# Fitting a helical minibinder to a Rhodobacterales regulatory protein

How does a small protein grip a surface that mixes oily side chains, charges and exposed backbone? Covering the oily parts is favorable, but buried polar groups need partners to replace the water they lose. This site on a regulatory protein from Rhodobacterales poses that problem for a 73-residue minibinder. All structures and binding outcomes here are computed, not measured.

Target sequence: MRLSFVAAALCLLPAFSWAEVRLIMAEERGCIYCARWNAEIADIYPKTPEGRTAPLLRYDIQRDVAPIELASRVVFTPTFVLVKDGMEIDRLEGYPGEDFFWGILGMMLNRADIPLKAEDDTR

Starting binder: GEEERERLRREALRVIREYARLFKEYRRFRGGGEDEEELERLLRLFFYAMQPNFRELVEEEEALRVFREEVAR

The two are predicted to dock like this:
């Protein structure tokens, strides 16, 4: 007789080789640099390799519960929290301008060994 | 009060040190040489143009000193 039960349980567990990566933006109302990030970055962010790799998740620190357990409280807004598999692994406090933001985000992803999802997501 | 303002000042200094470390890494990543004028320009861009609330907490001279010290490590 056939033994069909064993493989199904083990095969279902490895689906997580693709670690879920998110970029949390902690924001608040009246935040001038949040507004600046929204004006300069927000529309293009999901269209970039960085944005495809770490999709944005916003929360308002005055109105919302943080979407994960943060390593420390948010002191300055905006704060960008790099999350892998539901855990904070890095953060950038403040918005340092368009060019530097991209450079730092790229370094944060590289430091975490997170490869960019560049060309394969457009096919 | 004054105690909360002092706590926020310490947090701002911590963030300035963190940006100094990020600048060091960014320059190595880009293959750039050491250029104190560029580092100071980037700090001023961050400190005065992009993050004016830090000006309320930390004097520019102290911010530059802390930044330079961290870059030099």
């Amino acid at each position: 007789m056939r033994l069909s039960f064993v493989a199904a349980a083990l095969c279902l567990l490895p689906a997580f080789s693709w670690a879920e990566v998110r970029l949390i933006m902690a924001e608040e109302r009246g935040c001038i640099y949040c507004a600046r990030w929204n004006a300069e970055i927000a529309d293009i962010y999901p269209k970039t390799p960085e944005g495809r790799t770490a999709p944005l998740l916003r929360y308002d620190i005055q109105r919302d519960v943080a979407p994960i357990e943060l390593a420390s409280r948010v002191v300055f807004t905006p704060t960008f929290v790099l999350v892998k598999d539901g855990m904070e692994i890095d953060r950038l406090e403040g918005y340092p301008g368009e060019d530097f933001f991209w450079g730092i985000l790229g370094m944060m992803l590289n430091r975490a060994d997170i490869p960019l999802k560049a060309e394969d997501d457009t096919r | 009060g004054e105690e909360e303002r002092e706590r926020l000042r310490r947090e701002a200094l911590r963030v300035i040190r963190e940006y100094a470390r990020l600048f060091k890494e960014y320059r190595r990543f880009r293959g750039g040489g050491e250029d104190e004028e560029e580092l100071e320009r980037l700090l001023r861009l961050f400190f005065y143009a992009m993050q004016p609330n830090f000006r309320e907490l930390v004097e520019e001279e102290e911010a530059l000193r802390v930044f330079r010290e961290e870059v030099a490590r």

Each variant is compared with the baseline, the best design so far.

## Val15Asn

The binder's Val15, in helix 1, rests against target Phe76 and Glu93. Would Val15Asn hurt how it sticks?

Yes, it's predicted to hurt. Asn15 still meets target Phe76 but loses Glu93, and a polar amide probably suits the aromatic ring less than valine does.

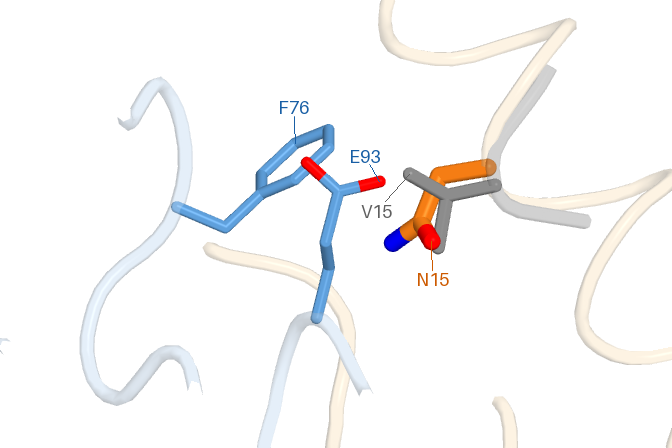
Val15Asn beside target Phe76 and Glu93, with the old side chain gray, the new one orange and target residues blue. Each close-up shows one of several predicted models, with close polar atoms joined by dashes; the discussion ignores those that don't recur across predictions.

## Tyr19Phe

Tyr19 in helix 1 touches target Leu92, Glu93 and Pro96 and hydrogen-bonds to the Glu93 backbone. Does Tyr19Phe reduce affinity?

Yes, predicted affinity falls. The ring meets target Phe100 instead, and binder Glu25 loses its salt bridge to target Arg111. The missing hydroxyl likely anchors the tyrosine to the target's strand.

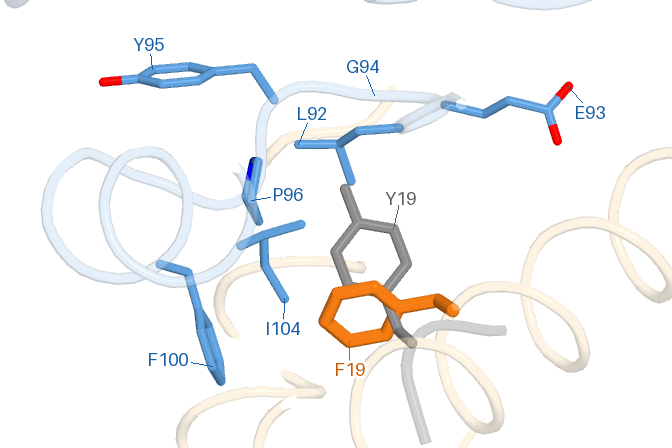
Tyr19Phe with target Leu92, Glu93, Pro96 and Phe100.

## Tyr26Gly/Gln51Ile

Tyr26 in helix 1 covers target Phe100, Gly103 and Met107, while Gln51 in helix 2 grazes target Tyr33. Would you expect Tyr26Gly/Gln51Ile to help engagement?

No, it should hinder it severely, and no reliable bound arrangement emerges. Glycine removes a broad ring and tends to loosen helices, a plausible cause, though neither change is tested alone.

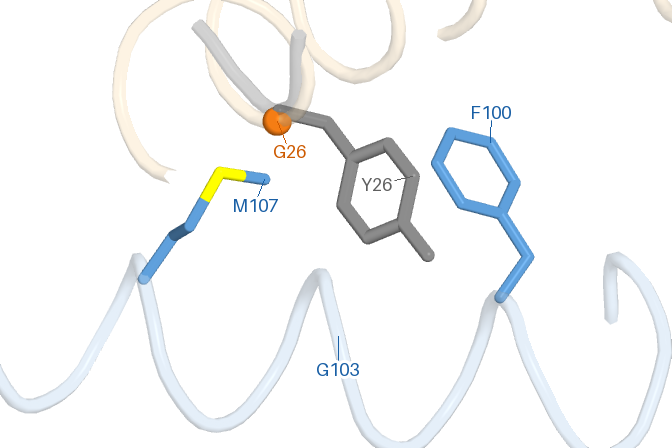
Tyr26Gly laid onto the earlier pose, with target Phe100, Gly103 and Met107.

## Met50Gln

Met50 in helix 2 only brushes target Tyr33. Is Met50Gln an upgrade for binding?

No, it's predicted to be a sideways move. Gln50 skims target Tyr33, Thr77, Pro78 and Gly94, apparently too lightly to matter.

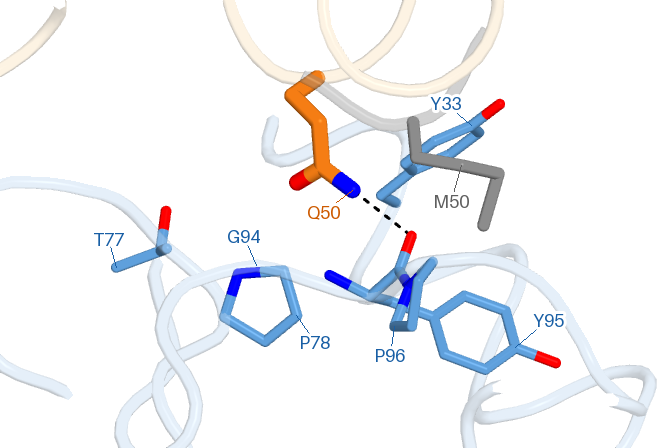
Met50Gln near target Tyr33, Thr77, Pro78 and Gly94, with the old binder laid onto the new pose.

## Phe46Met

Phe46 in helix 2 leans on target Pro96. Does the Phe46Met variant outperform the baseline?

Yes, its modelled binding is better, and it becomes the baseline. Met46 has no lasting target contact, but binder Ala49 and Gln51 gain backbone-to-backbone hydrogen bonds with target Tyr95 and Thr77, respectively. The flexible side chain may let helix 2 settle against these loops.

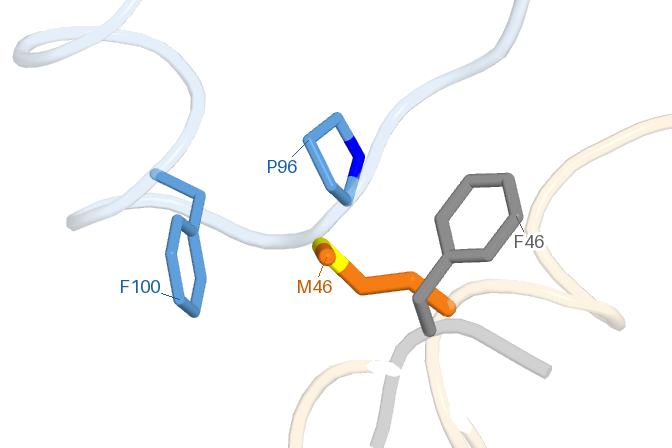
Phe46Met with target Pro96 and Phe100.

## Glu18Gly/Phe54Tyr

The binder's Glu18 has no regular target partner, while Phe54 in helix 2 sits against target Phe76. Would Glu18Gly/Phe54Tyr hurt binding?

Yes, it's predicted to hurt badly. The binder shifts, Tyr54 lands on target Val75, and binder Arg14 loses its salt bridge to target Glu93. Glycine may weaken helix 1, or the added hydroxyl may fit poorly.

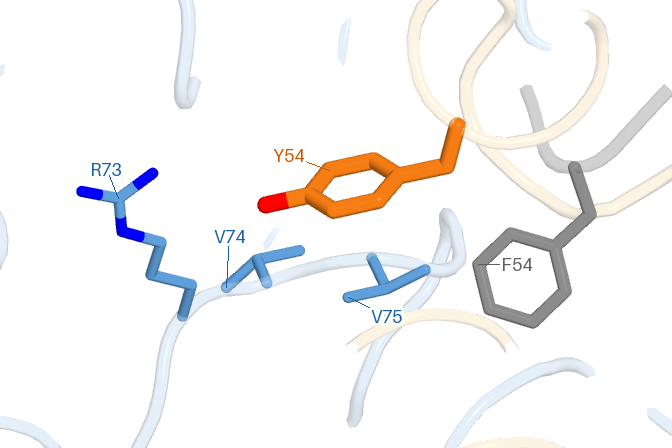
Phe54Tyr near target Arg73, Val74 and Val75, with the old binder laid onto the new pose.

## Ala49Trp/Phe54Ala

In helix 2, Ala49 touches target Tyr95 and bonds to its backbone, and Phe54 meets target Phe76. Does Ala49Trp/Phe54Ala reduce affinity?

Yes, computed affinity drops. Trp49 reaches target Tyr33 and Arg36 instead, Ala54 falls out of contact, and binder Gln51 loses its bond to target Thr77. Added bulk at one position and a missing ring at the other could both contribute.

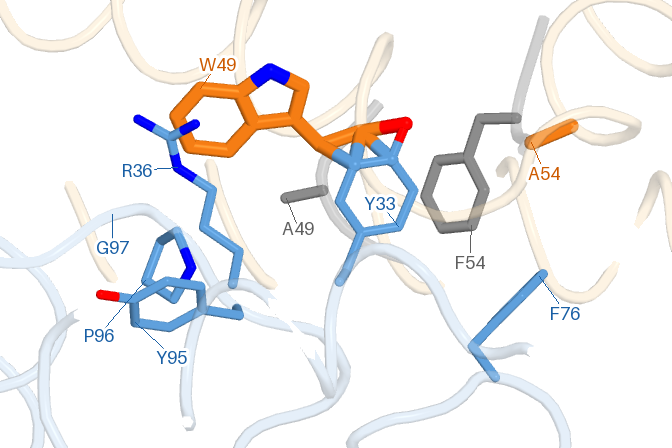
Ala49Trp/Phe54Ala with target Tyr33, Arg36, Phe76 and Tyr95.

## Arg7Lys/Pro52Ser

Arg7 in helix 1 lies near the target's similarly charged Arg73, and Pro52 in helix 2 touches target Phe76. Would you expect Arg7Lys/Pro52Ser to help engagement?

Yes, it should help, and both changes join the baseline. Lys7 keeps the unfavorable charge pairing, while Ser52 hydrogen-bonds to target Tyr33. Binder Asn53 now bonds to the target's Tyr95 backbone as binder Ala49 lets go of it. This polar network may explain the gain, although the two changes are not separated.

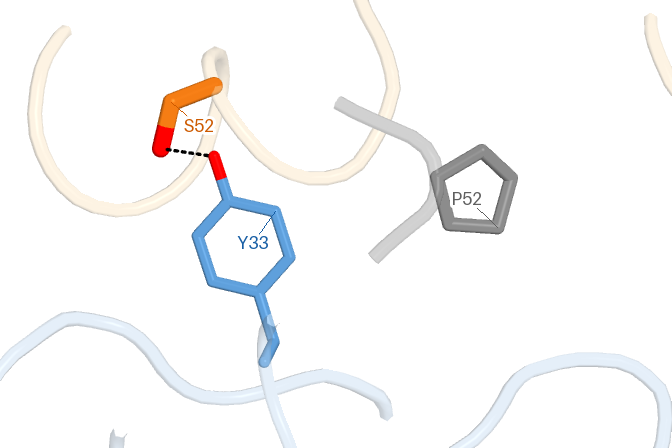
Pro52Ser beside target Tyr33, with the old binder laid onto the new pose.

## Glu11Trp/Asn53Lys

Glu11 in helix 1 lies along target Val75 and Phe76, and Asn53 in helix 2 holds target Tyr33 and the Tyr95 backbone. Is Glu11Trp/Asn53Lys an upgrade?

No, it's a large predicted downgrade, leaving the binder without a convincing placement. Tryptophan might crowd the loop, or lysine might fail to replace the amide's hydrogen bond.

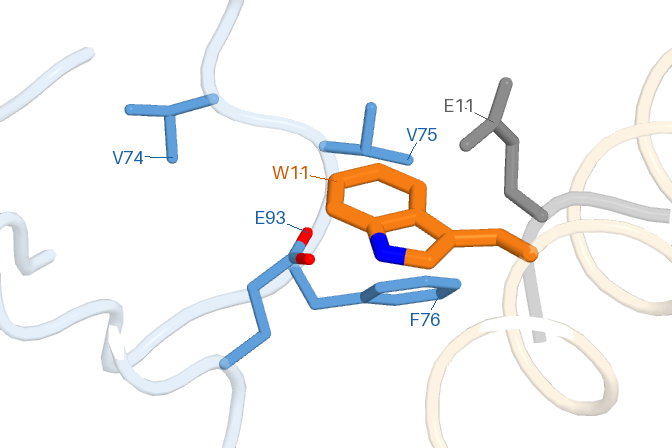
Glu11Trp laid onto the earlier pose, with target Val75, Phe76 and Glu93.

## Leu39Val/Met46Phe

In helix 2, Leu39 makes no consistent target contact, and Met46 now touches target Phe100. Does the Leu39Val/Met46Phe variant outperform the baseline?

Yes, it is expected to bind better, and both changes carry forward. Val39 stays off the interface, while Phe46 spans target Phe100 and Ile104, probably covering this hydrophobic patch more fully.

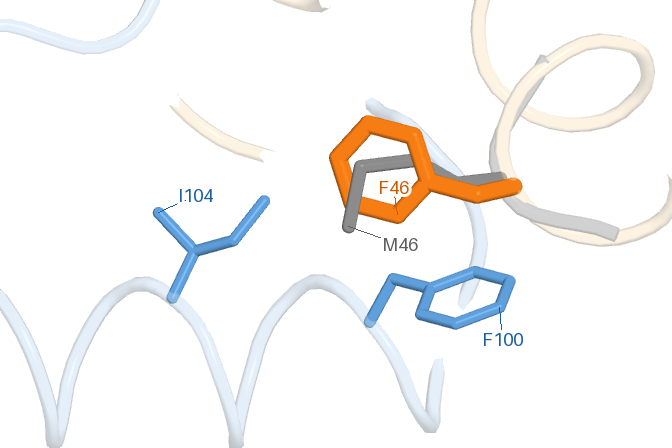
Met46Phe with target Phe100 and Ile104.

## Leu22Ala/Phe54Trp

Leu22 in helix 1 lightly brushes target Leu92, Met107 and Arg111, and binder Phe54 rests on target Phe76. Would Leu22Ala/Phe54Trp hurt binding?

Yes, the predicted harm is large. Ala22 only grazes target Met107, Trp54 finds no stable contact, and binder Ser52 loses its hydrogen bonds to target Tyr33. The larger ring may not fit, and alanine may leave a gap.

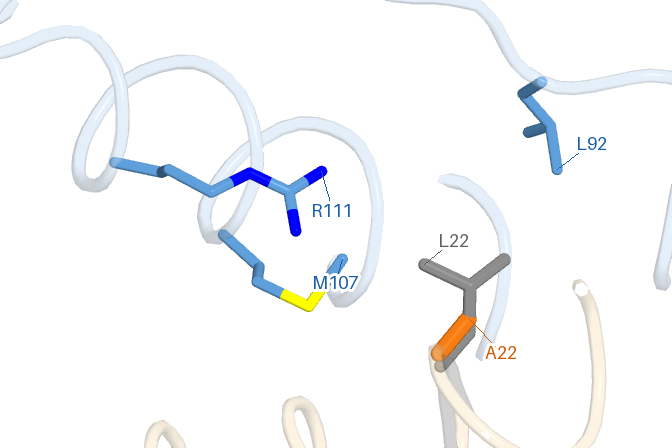
Leu22Ala with target Leu92, Met107 and Arg111.

## Leu22Phe/Phe54Ala

The baseline still has Leu22 skimming the target and Phe54 against target Phe76. Does Leu22Phe/Phe54Ala reduce affinity?

Yes, predicted affinity falls sharply, with no trustworthy complex to inspect. Crowding at binder position 22 and the loss of the ring at 54 are both possible causes.

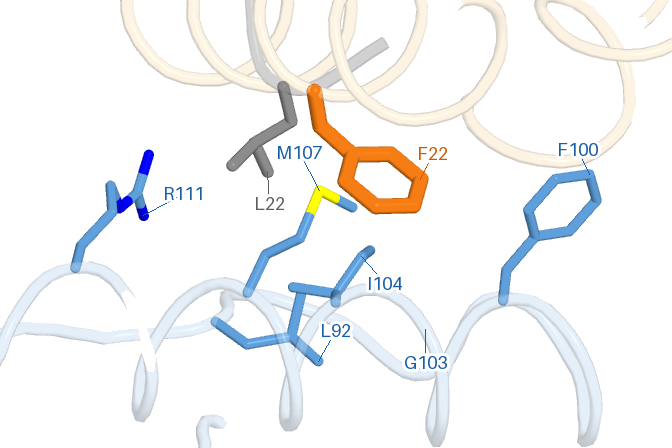
Leu22Phe with target Leu92, Phe100, Ile104 and Met107.

## Phe46Met

The binder's Phe46 now lies against target Phe100 and Ile104. Would you expect Phe46Met to help in this setting?

No, it should hinder engagement. Met46 keeps target Phe100 but loses Ile104, which supports a role for the ring in the Leu39Val/Met46Phe gain. The same change helps in the starting design, where the ring meets target Pro96, so the preference seems to depend on how helix 2 sits.

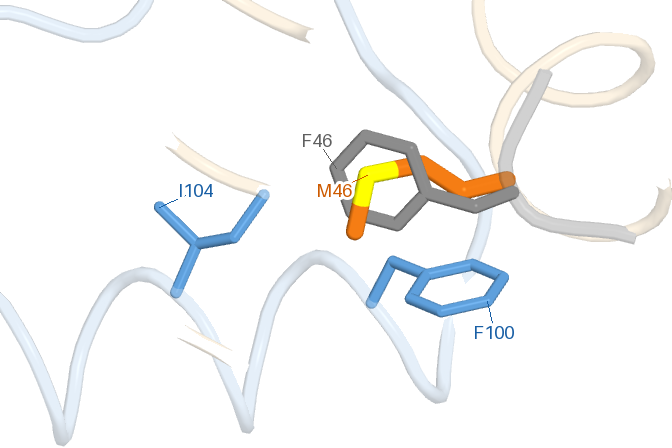
Phe46Met with target Phe100 and Ile104.

## Phe29Arg

Phe29 in helix 1 covers target Gly106, Met107 and Asn110. Is Phe29Arg an upgrade?

No, modelled binding is about level, and the baseline stands. Arg29 touches target Met107 and Asn110 and hydrogen-bonds to the latter, perhaps making up for the lost ring.

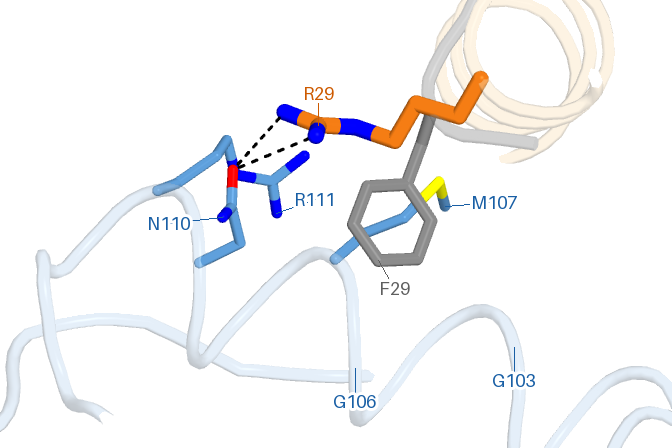
Phe29Arg with target Gly106, Met107, Asn110 and Arg111.

## Leu57Ala

Leu57 in helix 2 presses on target Phe76. Does the Leu57Ala variant outperform the baseline?

No, they are predicted to perform alike, so leucine stays. Ala57 loses the contact, but binder Leu8 and Ala12 now meet target Phe76 and may compensate.

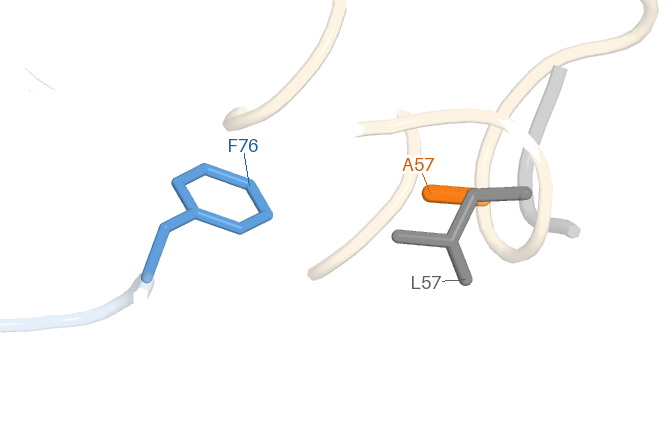
Leu57Ala beside target Phe76.

## Phe29Arg/Ala49Phe

The binder's Phe29 lies over target Gly106, Met107 and Asn110, and its Ala49 tucks against target Pro96 and Phe100. Would Phe29Arg/Ala49Phe hurt binding?

Yes, it's predicted to hurt greatly, and the binder's placement becomes uncertain. Since Phe29Arg alone is tolerated, the likely culprit is Phe49, which may be too large for alanine's space.

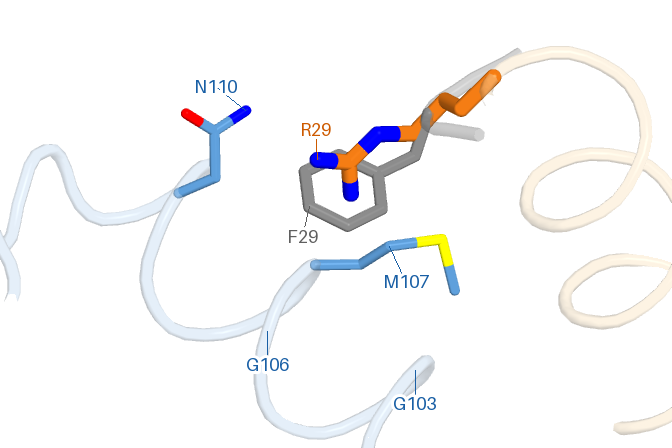
Phe29Arg with target Gly103, Gly106, Met107 and Asn110.

## Asn53Gln

Asn53 in helix 2 touches target Tyr33 and Gly94 and bonds to the Tyr95 backbone. Does Asn53Gln reduce affinity?

No, computed affinity stays about the same, and the change is not kept. The longer amide preserves that bond, which may be enough even though binder Ser52 loses some contact with target Tyr33.

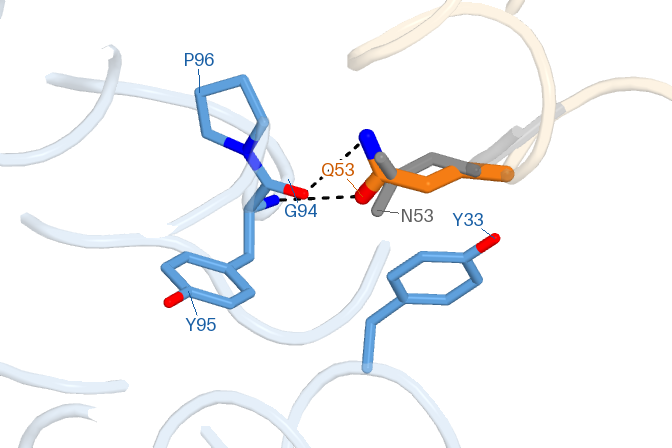
Asn53Gln with target Tyr33, Gly94, Tyr95 and Pro96.

## What does this target want from a binder?

The best design carries Arg7Lys/Leu39Val/Pro52Ser, with Phe46 restored, and is predicted to bind far better than the start, through a confidently modelled interface.

Final binder: GEEEREKLRREALRVIREYARLFKEYRRFRGGGEDEEEVERLLRLFFYAMQSNFRELVEEEEALRVFREEVAR

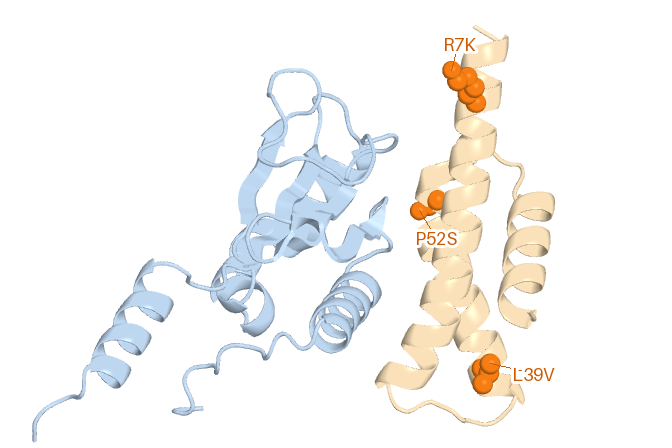
The final complex, with the target pale blue, the binder pale orange and side chains that differ from the start as orange spheres.

The predictions favor hydrophobic cover on two patches: binder Tyr26, Leu42, Leu45 and Phe46 around target Phe100, and binder Val15 and Phe54 around target Phe76. At binder position 46, phenylalanine is preferred to methionine once it can reach target Ile104.

They also favor well-placed polar partners: the binder's Tyr19 hydroxyl and an amide at 53 for exposed target backbone, and its Ser52 for target Tyr33. Binder Arg14 and Glu25 add salt bridges to target Glu93 and Arg111.

The binder tolerates Arg29, Gln50, Gln53 or Ala57 individually. The predictions argue against a polar amide at 15, removing the hydroxyl at 19 and, probably, bulk at 49. Variants that put glycine in helix 1, resize Leu22 or replace Phe54 also fare poorly, although that evidence comes only from paired changes.